# A minibinder for Bacteroidota TsaE

The target is the tRNA threonylcarbamoyladenosine biosynthesis protein TsaE from Bacteroidota: MNKNYSLEDLSSIVSELITSVKNKTLLFYGEMGVGKTTLIKEICKQLGVLDNISSPTFSLVNEYQTSENNKVFHFDFYRIEDENEALDMGIEDYLYNNDWCLIEWPENVENLLPLESVAIHLSTLENGQRNIQLK

The starting binder has 81 residues: SPEKRKVYLEMAKKLKAAAEKSAAKIKAAKTQEEKRKAVLEFEAVFADFLKQKGKISEADLKSLFKQKKIFFKALKELMNQ

Backbone model:
Amino acid sequence: MNKNYSLEDLSSIVSELITSVKNKTLLFYGEMGVGKTTLIKEICKQLGVLDNISSPTFSLVNEYQTSENNKVFHFDFYRIEDENEALDMGIEDYLYNNDWCLIEWPENVENLLPLESVAIHLSTLENGQRNIQLK
Amino acid sequence: SPEKRKVYLEMAKKLKAAAEKSAAKIKAAKTQEEKRKAVLEFEAVFADFLKQKGKISEADLKSLFKQKKIFFKALKELMNQ
Repeated sequence: MNKNYSLEDLSSIVSELITSVKNKTLLFYGEMGVGKTTLIKEICKQLGVLDNISSPTFSLVNEYQTSENNKVFHFDFYRIEDENEALDMGIEDYLYNNDWCLIEWPENVENLLPLESVAIHLSTLENGQRNIQLK
Repeated sequence: SPEKRKVYLEMAKKLKAAAEKSAAKIKAAKTQEEKRKAVLEFEAVFADFLKQKGKISEADLKSLFKQKKIFFKALKELMNQ
């Protein structure tokens, strides 16, 4: 998947993303303000999360439940200084349990991420659109 | 609990053995796909232990996480050589 999109396309882009990924651990790469959290909110919505979604600034992880009683975990490692902080919270209990794991700033915990995690790269285009690329 | 401690020691021994087996397969591998598969086999052993985490103490579980991180980092470095 390698596509340009605008906010109008967000729902269709997310629908395609969810159906195309081969692993539930999604790694969101991109600059601050590129729209990672916006994309994650739509993903959670389409997975059936009814709660308000926000980045877990101080707790490292927020847990949500879907309408089908599955779990979605939203991680934000922006403020982490040492991978051992993620180890201490038991991140691997989340990553190897076949639940959705949506991870912002995955480069800060690189050695803990499952090998088959899906890398999602977001960038801003000059025309104001976004590019999404699965690697 | 002596029972929980015994289970942990077996897990740690098996995790180390899985790391050694994965490393040997990576060194013998001829393709990157074979190397990735060897790392995935190590991860599967660890994932299996997480299904049994209630059989060990939380302190021992944290120790297992630290051991897995050390082995996994080394295996990924070896895979990328």

The binder's second and third helices face a site with two parts. One is a helical surface where acidic Glu83, Asp88, Glu92 and Asp93 surround Leu87 and lie near Tyr96. The other runs from Glu110 to Glu116 and ends in a loop bearing Leu115. Below, residues numbered 83 or higher are the target's, and all lower numbers are the binder's.

All structures and outcomes here are computed, not measured.

## Helix 2 and the acidic surface

Q: Does histidine in place of Phe46 impair predicted binding?

A: Yes, severely. Phe46 rests against the target's Glu92 and Tyr96, whereas the mutant cannot be placed reliably. A smaller, more polar ring probably covers this patch poorly.

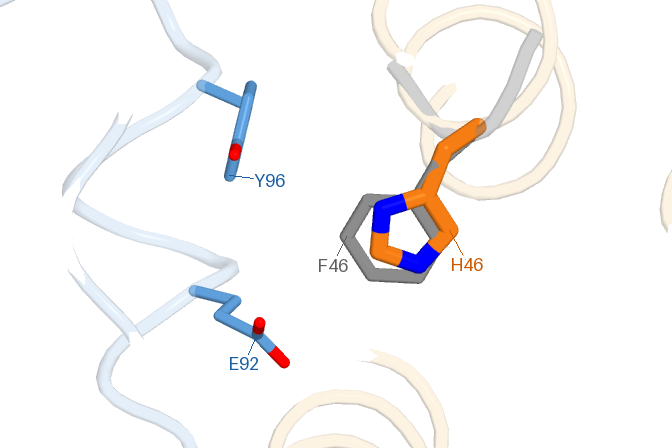
Histidine in place of Phe46, overlaid on the earlier pose near Glu92 and Tyr96, with the old side chain gray, the new orange and target residues blue. The close-ups each come from a single predicted structure, whose polar contacts are dashed; some don't hold up in repeat predictions, and the text doesn't count them.

Q: Is the mutant with valine in place of Leu40 and methionine in place of Leu61 predicted to bind less well than the running best?

A: No, comparable binding is predicted. Valine keeps leucine's contact with Glu116 but loses Leu115, while Met61 only grazes Glu92. Gains and losses elsewhere may cancel, and the running best stays.

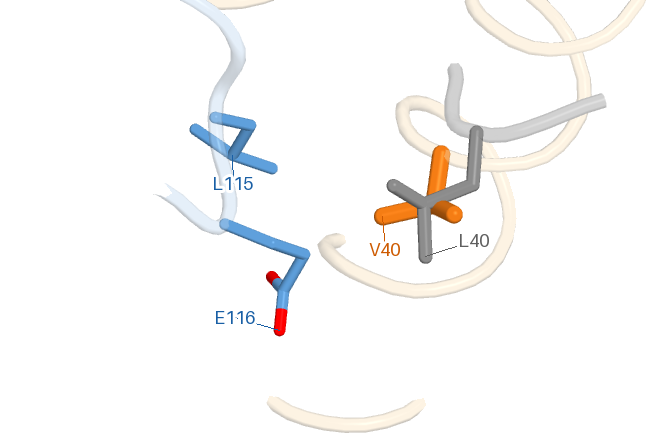
Valine in place of Leu40, with Leu115 and Glu116.

Q: Does tyrosine in place of Lys66 make a tighter or a looser predicted binder?

A: Tighter, and it becomes the running best. The lysine has no steady partner. Tyrosine lies against Asn84 and Leu87 and hydrogen-bonds to Asp88, so its ring and hydroxyl both appear useful.

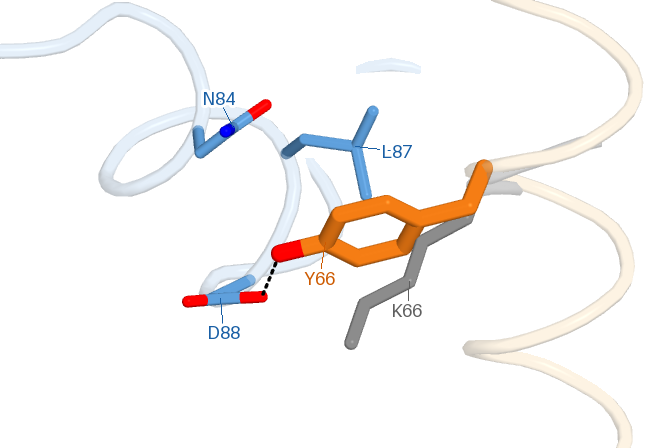
Tyrosine in place of Lys66, with Asn84, Leu87 and Asp88.

## Around Tyr96 and Leu87

Q: What do lysine in place of Glu43 and alanine in place of Phe46 do to predicted affinity?

A: They reduce it greatly, leaving no dependable pose. Glu43 normally hydrogen-bonds to Tyr96 and the Leu115 backbone, linking both parts of the site. Reversing its charge or removing the Phe46 ring could each be responsible.

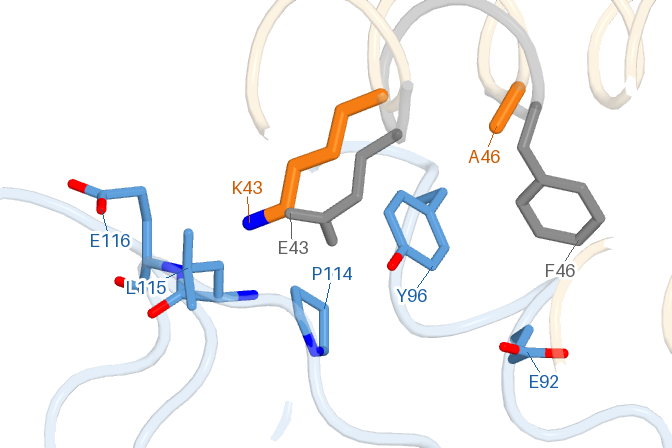
Lysine in place of Glu43 and alanine in place of Phe46, overlaid on the earlier pose near Glu92, Tyr96 and Leu115.

Q: Is it correct that leucines in place of Phe65 and Lys68 outperform the running best in modelled binding?

A: No, they fall far short, and the binder's position becomes uncertain. In the running best, Phe65 touches Leu87, while Lys68 forms a salt bridge with Glu92 and a hydrogen bond to Tyr96. Leucine can form neither bond, though the two effects cannot be separated.

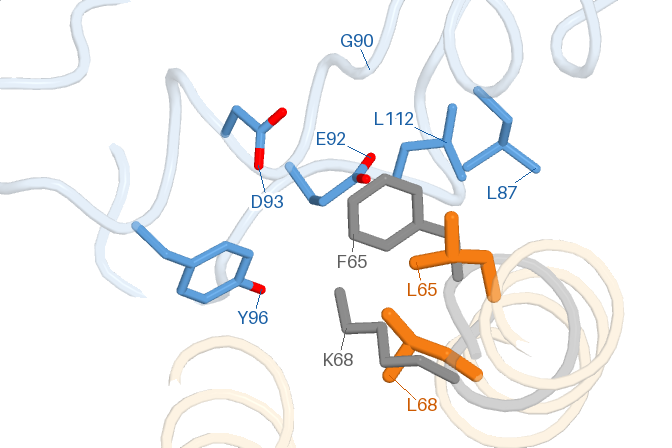
Leucines in place of Phe65 and Lys68, with Leu87, Glu92 and Tyr96.

Q: Does the mutant with phenylalanine in place of Lys69 lose predicted affinity?

A: No, it gains predicted affinity and is carried forward. Lysine's salt bridge to Glu83 and hydrogen bond to Asn84 give way to a ring against Leu87, Asn111 and Leu112. Covering the two leucines may be worth more here than those polar bonds.

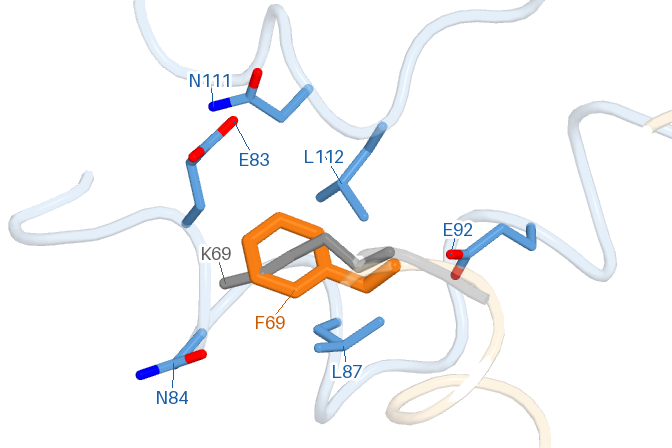
Phenylalanine in place of Lys69, with Glu83, Leu87, Asn111 and Leu112.

## From Asn111 to Glu116

Q: Does alanine in place of Leu40 impair predicted binding?

A: Yes, drastically, and no trustworthy complex emerges. Leucine lies against Leu115 and Glu116. Since valine is tolerated in the earlier double mutant, the position seems to need more bulk than a methyl group.

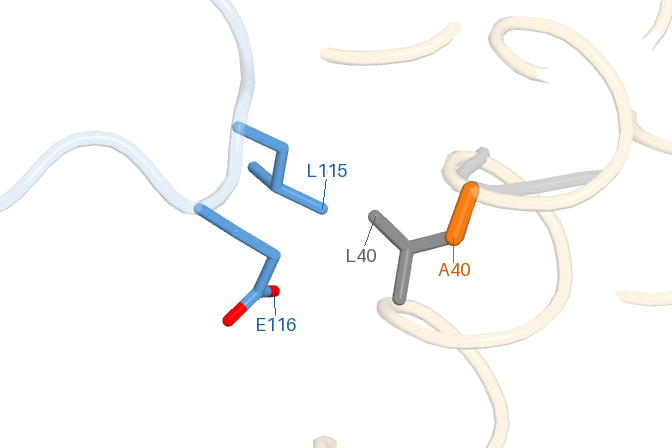
Alanine in place of Leu40, with Leu115 and Glu116.

Q: Is the mutant with histidine in place of Phe72 predicted to bind less well than the running best?

A: Yes, it is predicted to bind more weakly. Phenylalanine sits against Leu113 and Pro114, which histidine merely brushes, and the hydrogen bonds from Arg36 to the Leu115 backbone and from Glu43 to Tyr96 disappear. This loop apparently prefers a nonpolar ring.

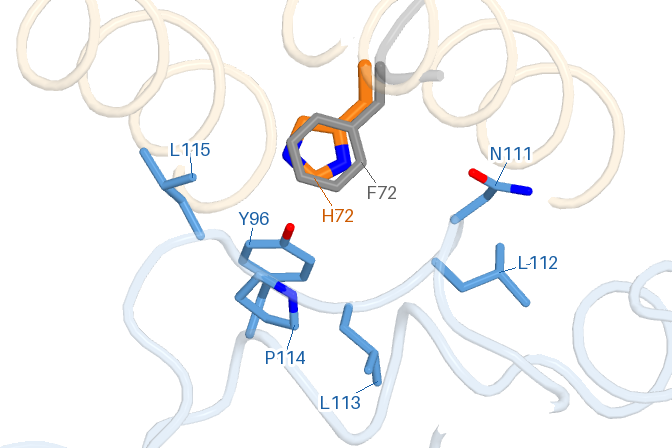
Histidine in place of Phe72, with Asn111, Leu113 and Pro114.

Q: With threonine in place of Val39 and tyrosine in place of Phe69, is predicted binding tighter or looser?

A: Much looser. Thr39 still touches Leu115, and Tyr69 keeps the ring's contacts while adding a hydrogen bond to Glu83. However, Arg36 loses its salt bridge to Glu116, and Phe72 leaves Leu113. Hydroxyls beside nonpolar surfaces may be costly, but neither substitution can be singled out.

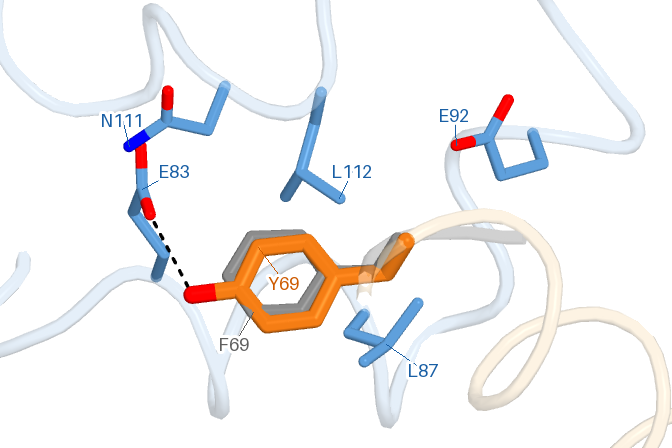
Tyrosine in place of Phe69, with Glu83, Leu87 and Leu112.

## Near Glu92 and Asp93

Q: What does methionine in place of Phe65 do to predicted affinity?

A: It reduces it. By now the ring rests on Gly90 and Asp93, whereas methionine only skims Leu87, Glu92 and Asp93. A flexible, uncharged chain probably offers neither broad packing nor a partner for the acids.

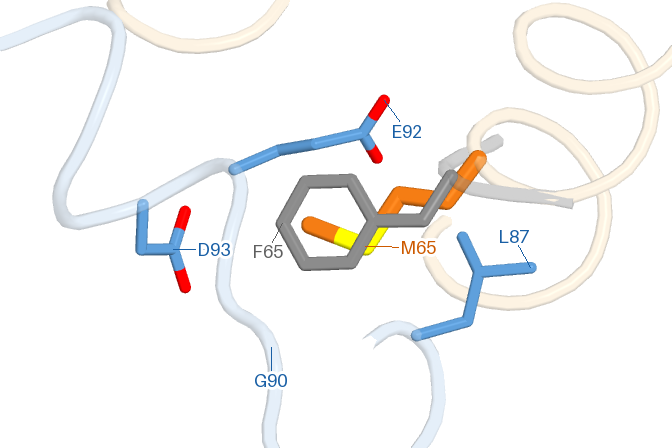
Methionine in place of Phe65, with Gly90, Glu92 and Asp93.

Q: Is it correct that lysine in place of Glu20 plus arginine in place of Phe65 outperforms the running best in modelled binding?

A: Correct, and both are kept. Position 20, on helix 1, has no steady target contact either way. Arg65 trades ring packing for a salt bridge with Asp93, while Tyr66 lets go of Leu87 and Asp88. The bridge is a plausible cause, but this pair alone cannot establish it.

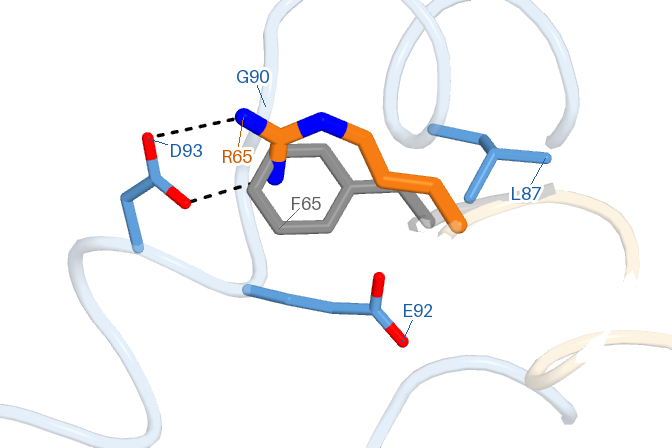
Arginine in place of Phe65, with Gly90, Glu92 and Asp93.

Q: Does the mutant with arginine in place of Ala47 and threonine in place of Leu50 lose predicted affinity?

A: Yes, predicted affinity is lost. Arginine touches Tyr96 as alanine does, but threonine scarcely reaches Glu92 and Tyr96, which leucine covers. Thinner packing may explain the drop, although Arg47 could contribute.

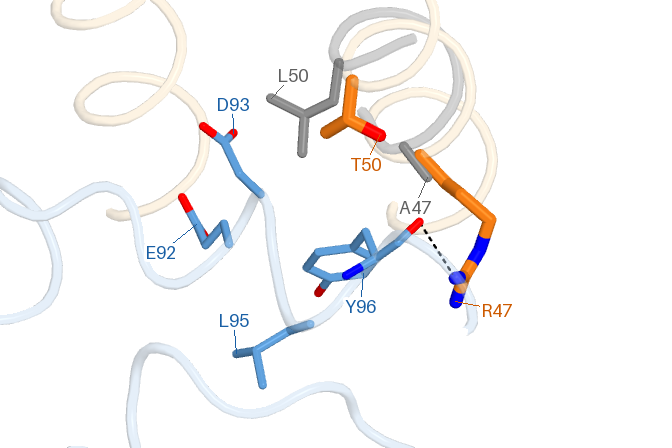
Arginine in place of Ala47 and threonine in place of Leu50, with Glu92 and Tyr96.

## The periphery and helix 3

Q: Do glutamates in place of Leu9 and Gly54 impair predicted binding?

A: No, modelled binding is left intact. Neither position steadily touches the target before or after, which probably explains why the added charges matter little. The running best is unchanged.

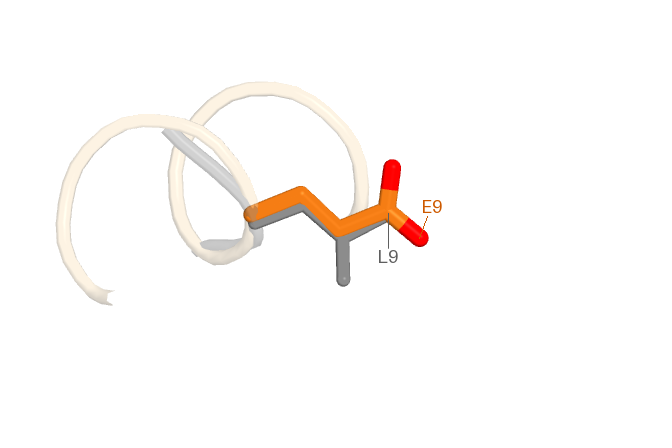
Glutamate in place of Leu9, with no target residue near enough to draw.

Q: Is the mutant with alanine in place of Phe69 predicted to bind less well than the running best?

A: No, comparable binding is predicted, and Phe69 stays. Alanine retains Leu87 but gives up Glu83, Asn111 and Leu112. Meanwhile Tyr66 regains Asn84, Leu87 and Asp88, perhaps compensating. The ring is thus dispensable here, and its earlier advantage may partly reflect removing the lysine.

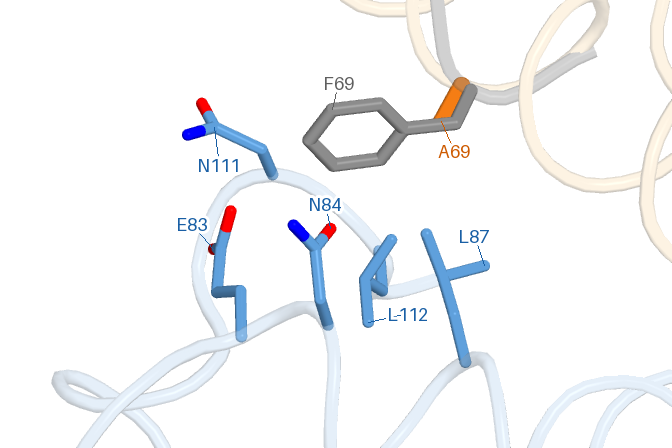
Alanine in place of Phe69, with Glu83, Leu87, Asn111 and Leu112.

Q: Does phenylalanine in place of Lys68 make a tighter or a looser predicted binder?

A: Looser. The ring touches Tyr96 but cannot hydrogen-bond to it or pair with Glu92. Arg65 picks up a salt bridge to Glu92, apparently without making up the loss. As the leucine double mutant also suggests, this position suits a charged hydrogen-bond donor.

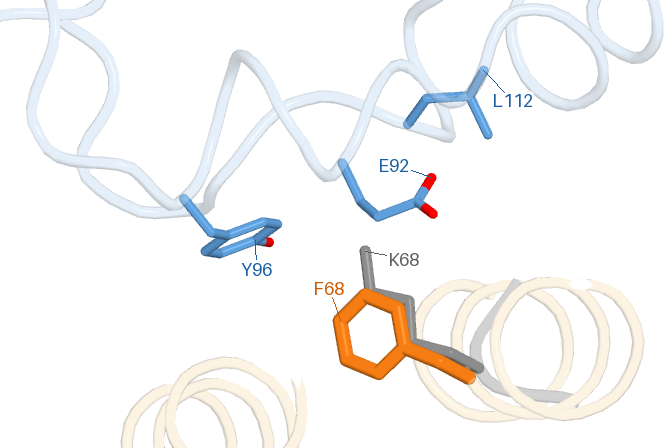
Phenylalanine in place of Lys68, with Glu92 and Tyr96.

Q: What does arginine in place of Lys62 do to predicted affinity?

A: It leaves it about the same, so Lys62 remains. A glancing contact with Asp88 becomes a salt bridge. At the rim of the site, competition from water may make such a bridge worth little.

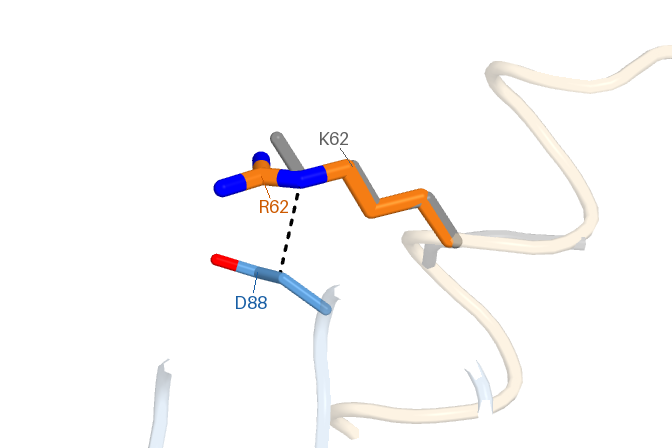
Arginine in place of Lys62, with Asp88.

Q: Is it correct that proline in place of Phe46 plus leucine in place of Arg65 outperforms the running best in modelled binding?

A: No, it does far worse, with no credible arrangement on the target. Proline removes the ring from Glu92 and Tyr96 and may distort helix 2, while leucine cannot pair with Asp93. Either could be damaging.

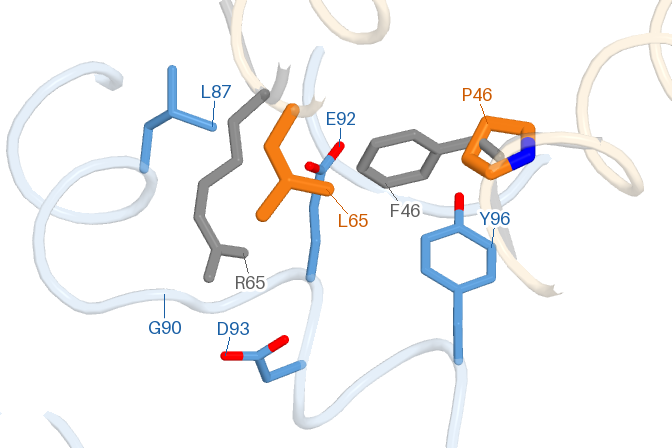
Proline in place of Phe46 and leucine in place of Arg65, with Glu92, Asp93 and Tyr96.

Q: Does the mutant with phenylalanine in place of Arg65 lose predicted affinity?

A: Yes, computed affinity falls. The restored ring touches Gly90, but the Asp93 salt bridge goes, as does Leu50's contact with Glu92. Because Lys20 is still present, this mutant isolates arginine's advantage over phenylalanine.

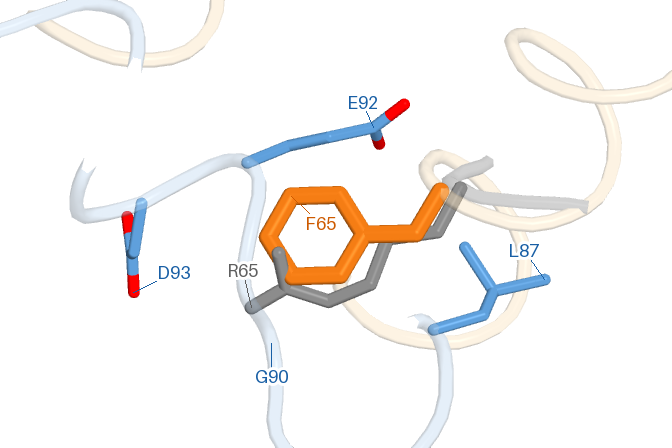
Phenylalanine in place of Arg65, with Gly90, Glu92 and Asp93.

## What the target asks of a binder

The overall best carries Lys20, Arg65, Tyr66 and Phe69. Its predicted binding is far better than the starting design's, and its interface is modelled with confidence: SPEKRKVYLEMAKKLKAAAKKSAAKIKAAKTQEEKRKAVLEFEAVFADFLKQKGKISEADLKSLRYQKFIFFKALKELMNQ

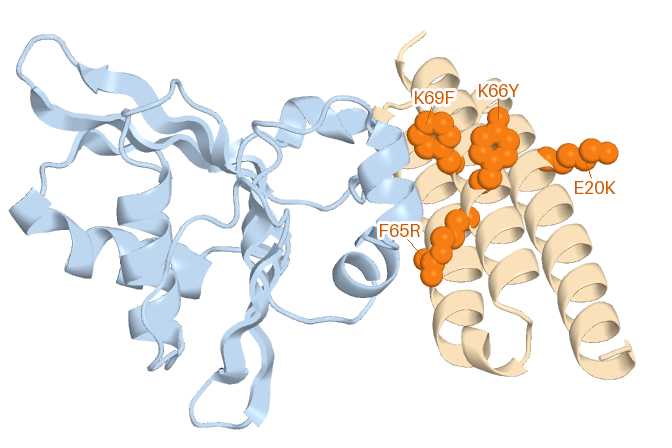
The final complex, with the target pale blue, the binder pale orange and the substituted side chains as orange spheres.

The predictions favor large nonpolar side chains in the middle of the interface: Phe46 against Glu92 and Tyr96, probably helped by Leu50, and Phe72 against the Leu113 region. Position 40 needs some bulk beside Leu115 and Glu116. At 69, phenylalanine is preferred to lysine, though alanine serves about as well in the final design.

They also favor positive charges aimed at particular acids, Arg65 at Asp93 and Lys68 at Glu92, while an added bridge to Asp88 brings no clear gain. Glu43's hydrogen bonds look worth keeping, although it is never changed alone. Tyr66 helps when introduced but has no steady contact in the final complex, and Lys20 has no demonstrated role.

The substitutions to avoid, on these predictions, are histidine at 46 or 72, alanine at 40, and nonpolar residues at 65 or 68.